Recognition of the mitochondrial 10 kDa heat shock protein by a helical minibinder

A protein surface that mixes oily side chains, exposed backbone and charges of both signs poses a difficult problem: a partner must cover the first without stranding the others away from water. The mitochondrial 10 kDa heat shock protein presents such a site, mostly loops and strands, to a 65-residue binder with two helices.

Target sequence: MAGQAFRKFLPLFDRVLVERSAAETVTKGGIMLPEKSQGKVLQATVVAVGSGGKGKSGEIEPVSVKVGDKVLLPEYGGTKVVLDDKDYFLFRDSDILGKYVD

Starting binder: GPPESESEREDRHIRHMAAELAKNKAELAELIRQGGSPEAIEQLRYIIRLDAEQLAERMRAKAAQ

Here is the predicted structure of the unmutated complex.
Amino acid sequence: MAGQAFRKFLPLFDRVLVERSAAETVTKGGIMLPEKSQGKVLQATVVAVGSGGKGKSGEIEPVSVKVGDKVLLPEYGGTKVVLDDKDYFLFRDSDILGKYVD
Amino acid sequence: GPPESESEREDRHIRHMAAELAKNKAELAELIRQGGSPEAIEQLRYIIRLDAEQLAERMRAKAAQ
Repeated sequence: MAGQAFRKFLPLFDRVLVERSAAETVTKGGIMLPEKSQGKVLQATVVAVGSGGKGKSGEIEPVSVKVGDKVLLPEYGGTKVVLDDKDYFLFRDSDILGKYVD
Repeated sequence: GPPESESEREDRHIRHMAAELAKNKAELAELIRQGGSPEAIEQLRYIIRLDAEQLAERMRAKAAQ
């Protein structure tokens, strides 16, 4: 599914559409995460990306993430978009706290 | 220090949503001024409407406390 355009909603500019994942309570090493690690329950998967935002000089600055990336979301923010009875969230690229690389 | 109350946390969330709405409205005005495509304008208007509705809902819920 990575790289396939999300046909129902294509974010414009610097927007990134994500699907939240609240199920990750165990690290890859099998260690149970304490409740204070709730930043990890704010993980999401990028399902669609915009073409980029307009920089100060007018150039298009590509978004920092791509479809399929796992990202960490802020506690607040995002616009909820309901598509086919599923909740998705639209964030500005700059509001995403980080992405997991590997 | 004292933890943030539920009310203070909700106020901060509302302020963040209002800031996002303002940013999106400014972006829409810029897009129109620069002659952006009708599709991009329509999508941004839609996002702004969703933002406004979600903000209003949270404001009403807080006022009812």

All structures and binding effects here, however plausible, are computed rather than measured. Each variant changes binder residues in the parent, the best design so far.

The first variant combines A40G, Y46R and D51E in helix 2, where the original residues touch target L12, F9 and T79, respectively. Relative to the parent, the set is likely detrimental to binding. E51 keeps the hydrogen bond to target T79, but G40 only grazes the target and R46 finds no steady partner. Lost packing is a plausible cost.

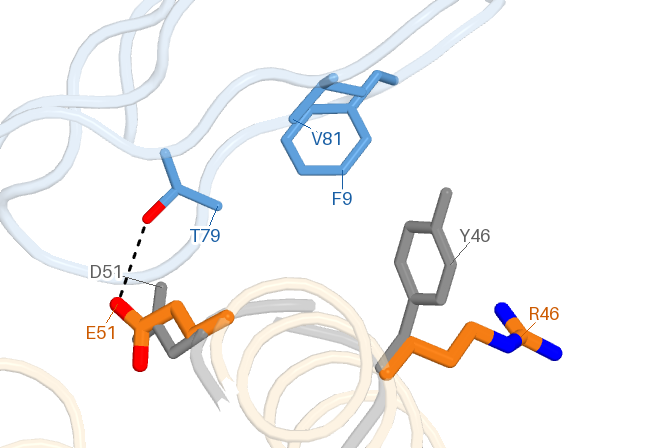
D51E and Y46R near target F9 and T79, with old side chains gray, new ones orange and target residues blue. In every panel, a dashed line is a polar contact in that particular model; the discussion ignores those that don't recur across predictions.

K23R and E27G in helix 1 next accompany D51E. Binder K23 lies against target R92, E27 forms salt bridges with target R15 and R92, and D51 bonds to target T79. Predicted association is disfavored relative to the parent. Positions 23 and 51 keep their contacts while G27 has none, suggesting that the target's arginines need their acidic partner.

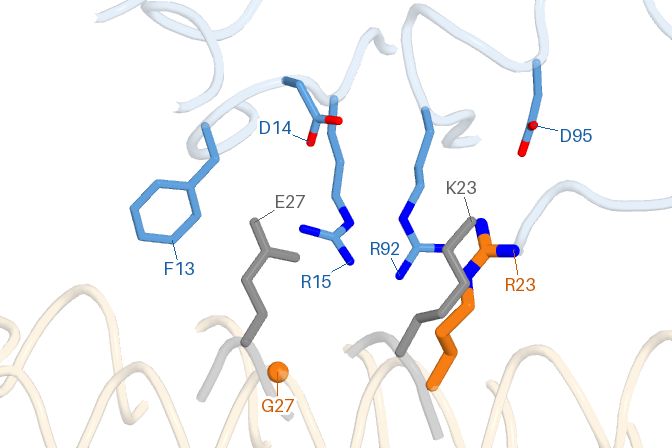
K23R and E27G near target R15 and R92.

I47R and L50K alter helix 2, where I47 rests on target F9 and L90, and L50 on target T79. The prediction, in summary: a large setback. No reliable binding arrangement emerges, perhaps because burying charge at these contacts is costly.

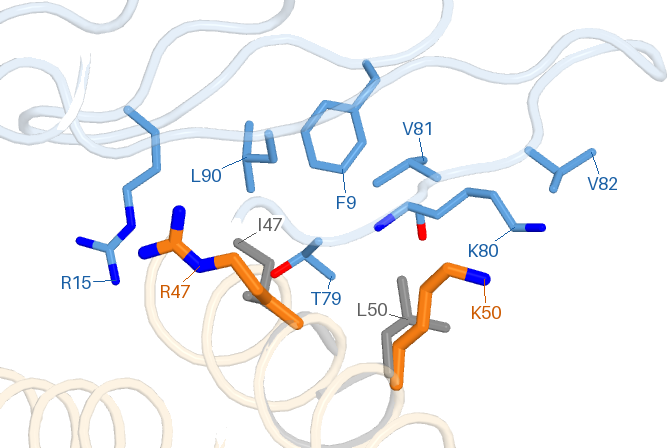
I47R and L50K laid onto the parent's pose, near target F9, T79 and L90.

K23Q removes a positive charge lying against target R92. It is likely neutral for binding. Q23 still touches that arginine, and binder E20 gains a hydrogen bond to the backbone of target G78, but binder R9 and E20 lose their salt bridges. These effects may cancel.

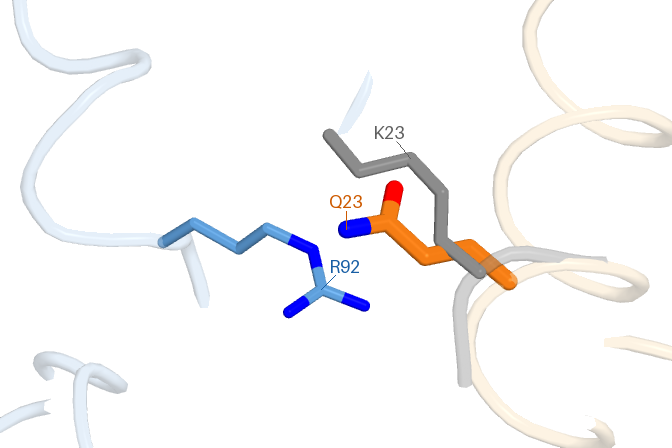
K23Q beside target R92.

A40G alone removes the methyl group resting on target L12. Predicted association is favored, and this variant becomes the parent. G40 only brushes target L12 and F13, while binder Q43 gains contact with target P11 and I47 leaves target F9. The contacts do not clearly explain the gain, but the first variant's loss now points to Y46R, D51E or both.

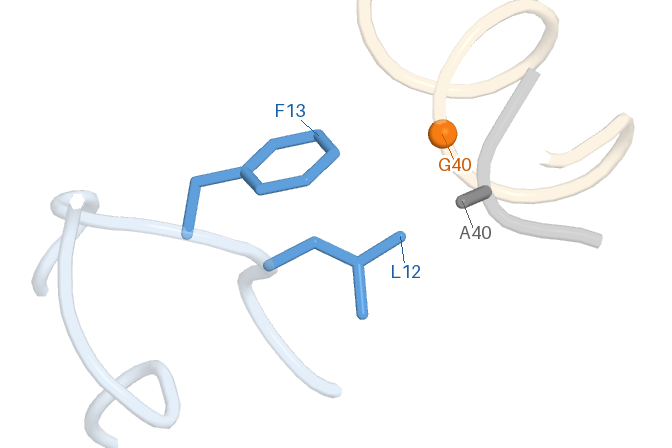
A40G beside target L12 and F13.

K23E reverses the charge next to target R92. In summary, the change is predicted to be neutral. E23 forms a salt bridge with that arginine while binder E20 loses its own and bonds to the backbone of target G78, so one ion pair may simply replace another.

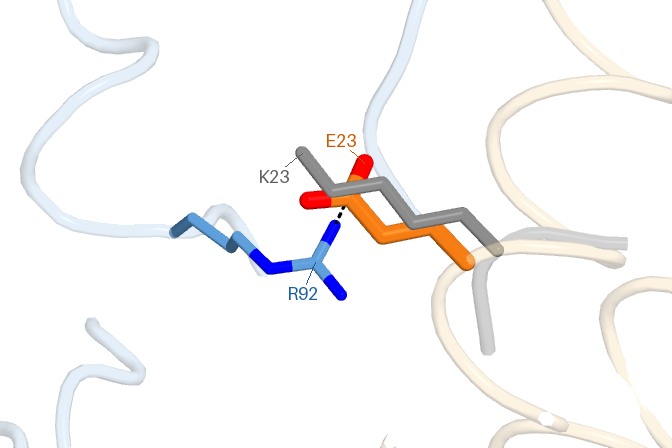
K23E beside target R92.

R12W replaces an arginine that packs against and hydrogen-bonds to target Y76, and I47H an isoleucine now touching target T79 and L90. The pair is likely very detrimental to binding. The binder cannot be placed with confidence. Either change could be responsible, though position 47 has again received a more polar residue.

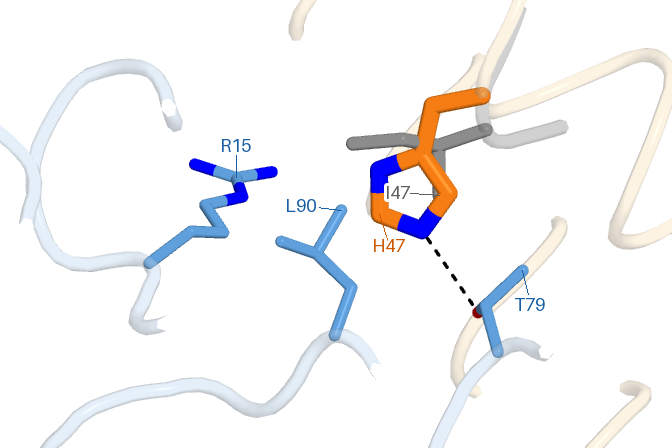
I47H near target R15, T79 and L90.

H13F and E20F alter helix 1, where H13 touches target Y76 and E20 pairs with target R92 near the like-charged D95. Modelled association is on par with the parent. The ring at 13 keeps the tyrosine contact, and that at 20 lies on target G77 and G78. Packing may compensate for the lost salt bridge.

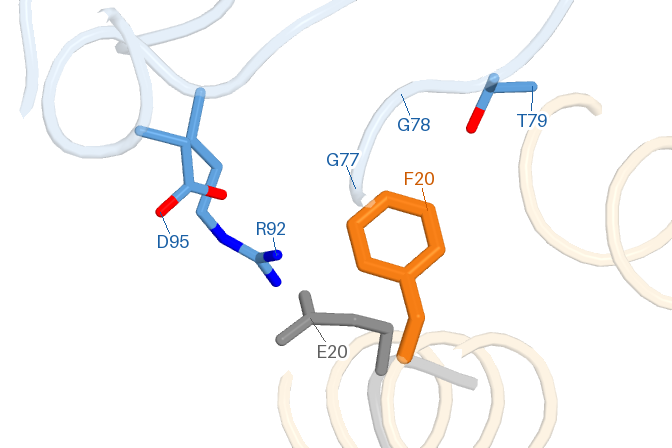
E20F near target G77, G78 and R92.

H13L, N24E and L50N come together. H13 touches target Y76, N24 hydrogen-bonds to target R15 and R92, and L50 touches target T79. The computed result is a setback. The binder shifts, E24 scarcely reaches the arginines, and despite some new packing, binder R12 and L31 lose target Y76 and F13. An acid evidently need not replace well-placed hydrogen bonds, although no change is isolated here.

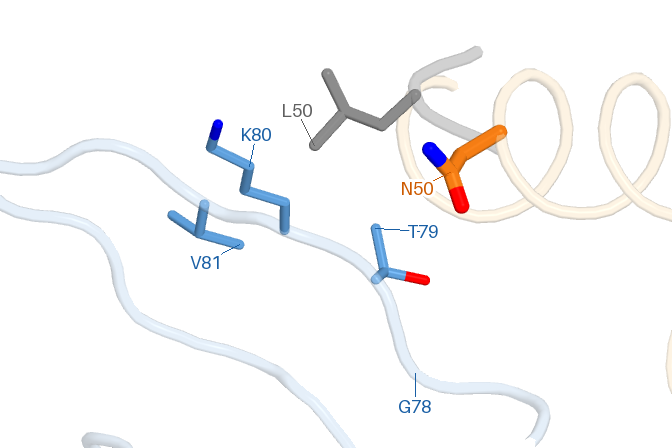
L50N near target T79 and K80.

H13I, K23R and Q54R replace residues touching target Y76, R92 and K80, respectively, with Q54 also bonding to the lysine's backbone. The combination is likely detrimental to binding. Those contacts survive and R23 adds a salt bridge to target D95, but R54 brings positive charge beside target K80, a possible source of the penalty.

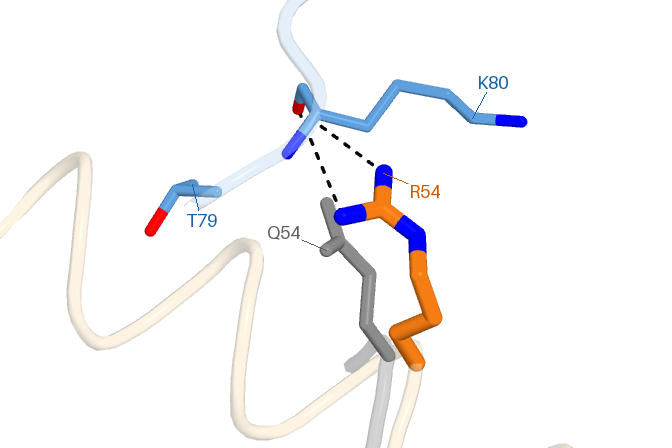
Q54R near target T79 and K80.

H13I returns with Q54N, again at the contacts with target Y76 and K80. Predicted association is strongly disfavored relative to the parent. I13 still meets the tyrosine, whereas N54 loses the backbone hydrogen bond and most of its contact. Asparagine, one methylene shorter, probably lacks the reach.

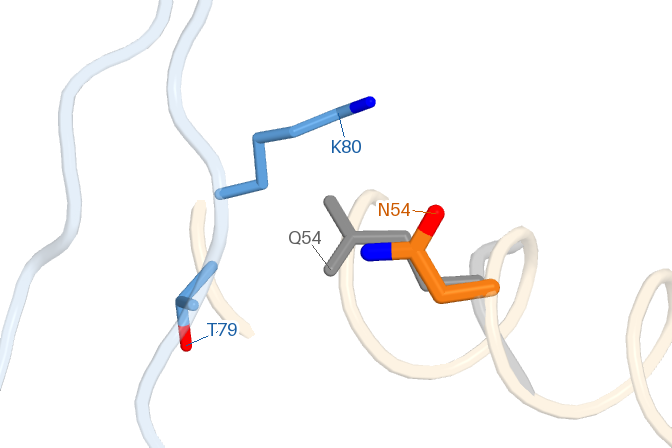
Q54N near target T79 and K80.

E20V, N24F and L50F replace a salt bridge to target R92, hydrogen bonds to target R15 and R92, and a leucine on target T79. The predicted outcome is a large setback. No dependable complex results, so contacts offer no explanation, though a ring at 24 could not supply the amide's hydrogen bonds.

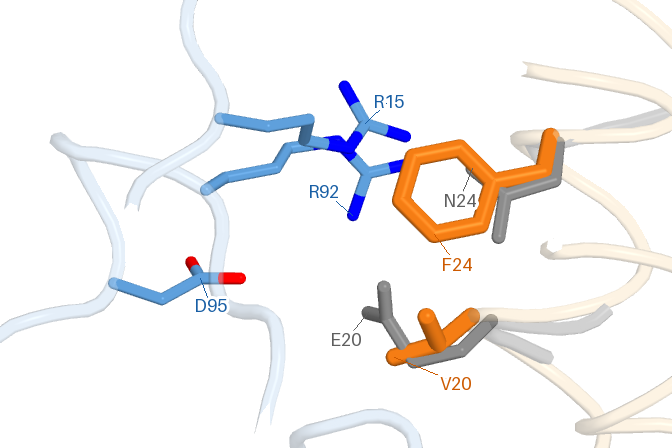
N24F and E20V laid onto the parent's pose, near target R15, R92 and D95.

H16L, N24Y and Q43E span both helices. H16 touches target Y76, N24 bonds to the target's arginine pair, and Q43 lies on target F9, P11 and L12 while bonding to the backbone of L10 and L12. The set is likely very detrimental to binding. The binder's placement is uncertain; crowding at 24 and buried charge at 43 are both possible causes.

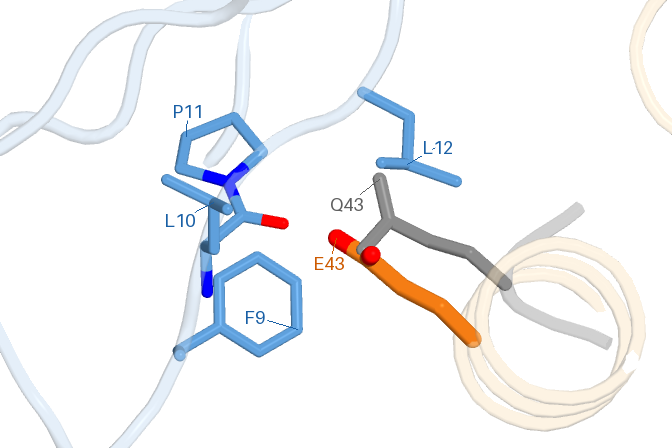
Q43E near target F9, L10, P11 and L12.

R9M, Y46A and D51E alter a salt bridge to target E75, packing against target F9 and a hydrogen bond to target T79. Computed association is strongly disfavored relative to the parent. No convincing docking remains, perhaps because several separate supports are disturbed at once.

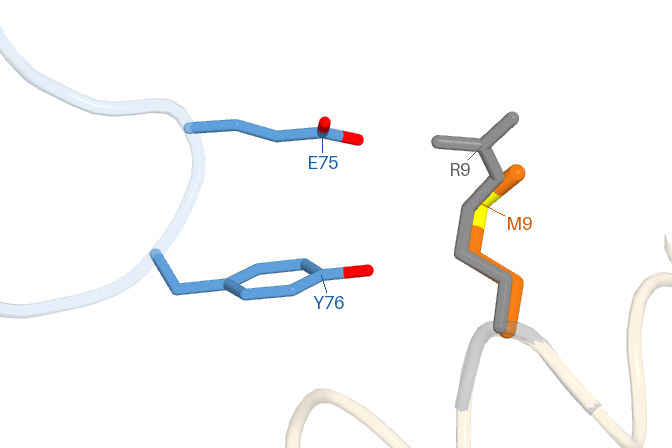
R9M laid onto the parent's pose, near target E75 and Y76.

K23R and Q43F replace the lysine against target R92 and the glutamine bonded to the backbone of target L10 and L12. The prediction is an improvement, and both changes pass into the parent. R23 adds a salt bridge to target D95, while F43 gives up the hydrogen bonds to contact target F9, P11, L12, F13, R15 and L90. Broader nonpolar burial plausibly helps, but neither change is tested alone.

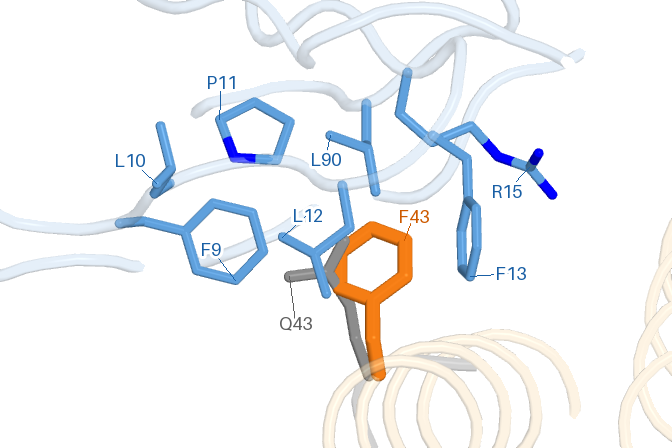
Q43F among target P11, L12, F13, R15 and L90.

E20L, Y46M and I47V follow. In this parent, E20 sits near target D95 without a salt bridge, Y46 touches target F9, and I47 touches target T79 and L90. The set is likely beneficial for binding and is carried forward. L20 rests on target G78, M46 keeps target F9, and V47 keeps target L90. Removing an unpaired acid from beside another may help, although the credit cannot be divided.

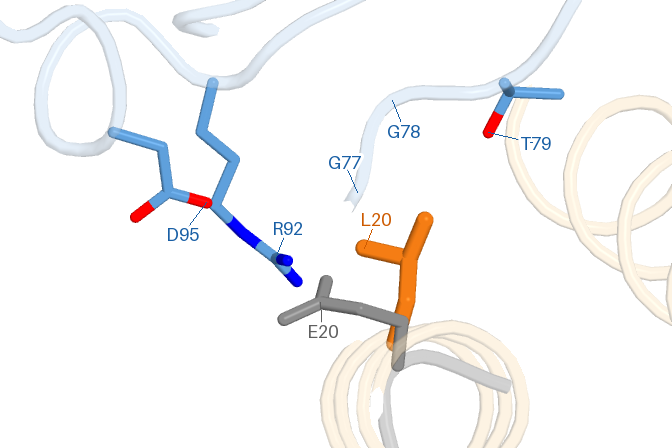
E20L near target G78, R92 and D95.

R9L, E27D and F43M alter the salt bridge to target E75, those to target R15 and R92, and the ring now against target P11, L12, F13 and R15. Predicted association is strongly disfavored relative to the parent. D27 keeps its bridges, but L9 hardly reaches target E75, M43 misses target F13, and binder N24 loses its bond to target R92. The losses probably add up.

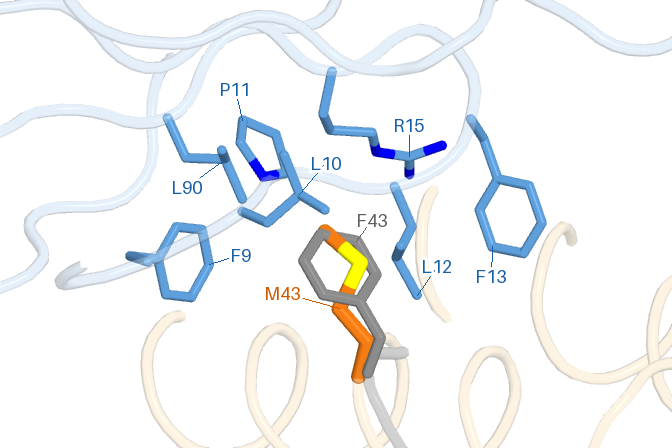
F43M near target P11, L12, F13 and R15.

R9H, F43I and Q54D replace the partners of target E75, the loop around target L12, and target K80. In summary, a large setback is predicted. Without a trustworthy arrangement the cause is unclear, though a shortened side chain at 54 and loss of the arginine at 9 both echo earlier setbacks.

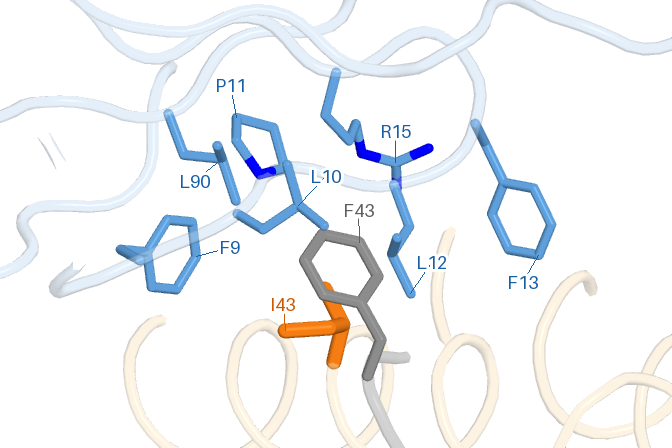
F43I near target P11, L12, F13 and R15.

The best design carries E20L, K23R, A40G, Q43F, Y46M and I47V. It has a confidently modelled interface and is predicted to bind far better than the starting binder.

Final binder: GPPESESEREDRHIRHMAALLARNKAELAELIRQGGSPEGIEFLRMVIRLDAEQLAERMRAKAAQ

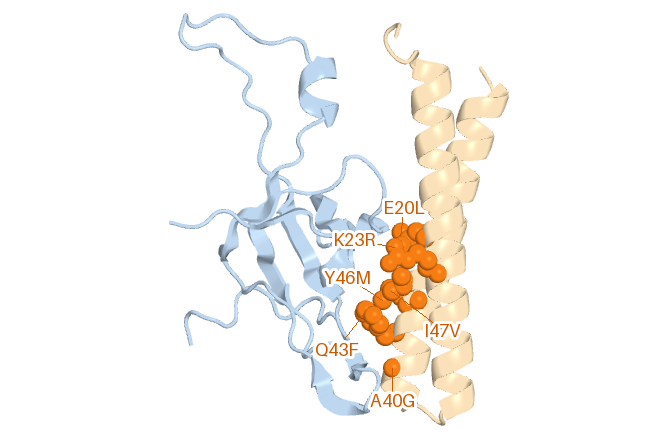
The final complex, with the target pale blue, the binder pale orange and side chains that differ from the start as orange spheres.

On helix 1, the predictions favor a largely polar face: N24 and E27 for target R15 and R92, R9 for target E75, and R12, H13 and H16 around target Y76. The favored combinations also place arginine at 23, reaching target D95, and leucine at 20, over target G78. On helix 2, they favor glycine at 40 and phenylalanine at 43 against the target loop from P11 to F13, with nonpolar residues at 46, 47 and 50 for target F9, L90 and T79. Binder D51 and Q54 supply hydrogen bonds to the target strand at T79 and K80.

The cautions come from combined changes and are less certain for any one position. The predictions argue against positive charge at 46, 47 or 50, rings or an acid at 24, removing the charges at 9 or 27, and shortening or charging the glutamine at 54.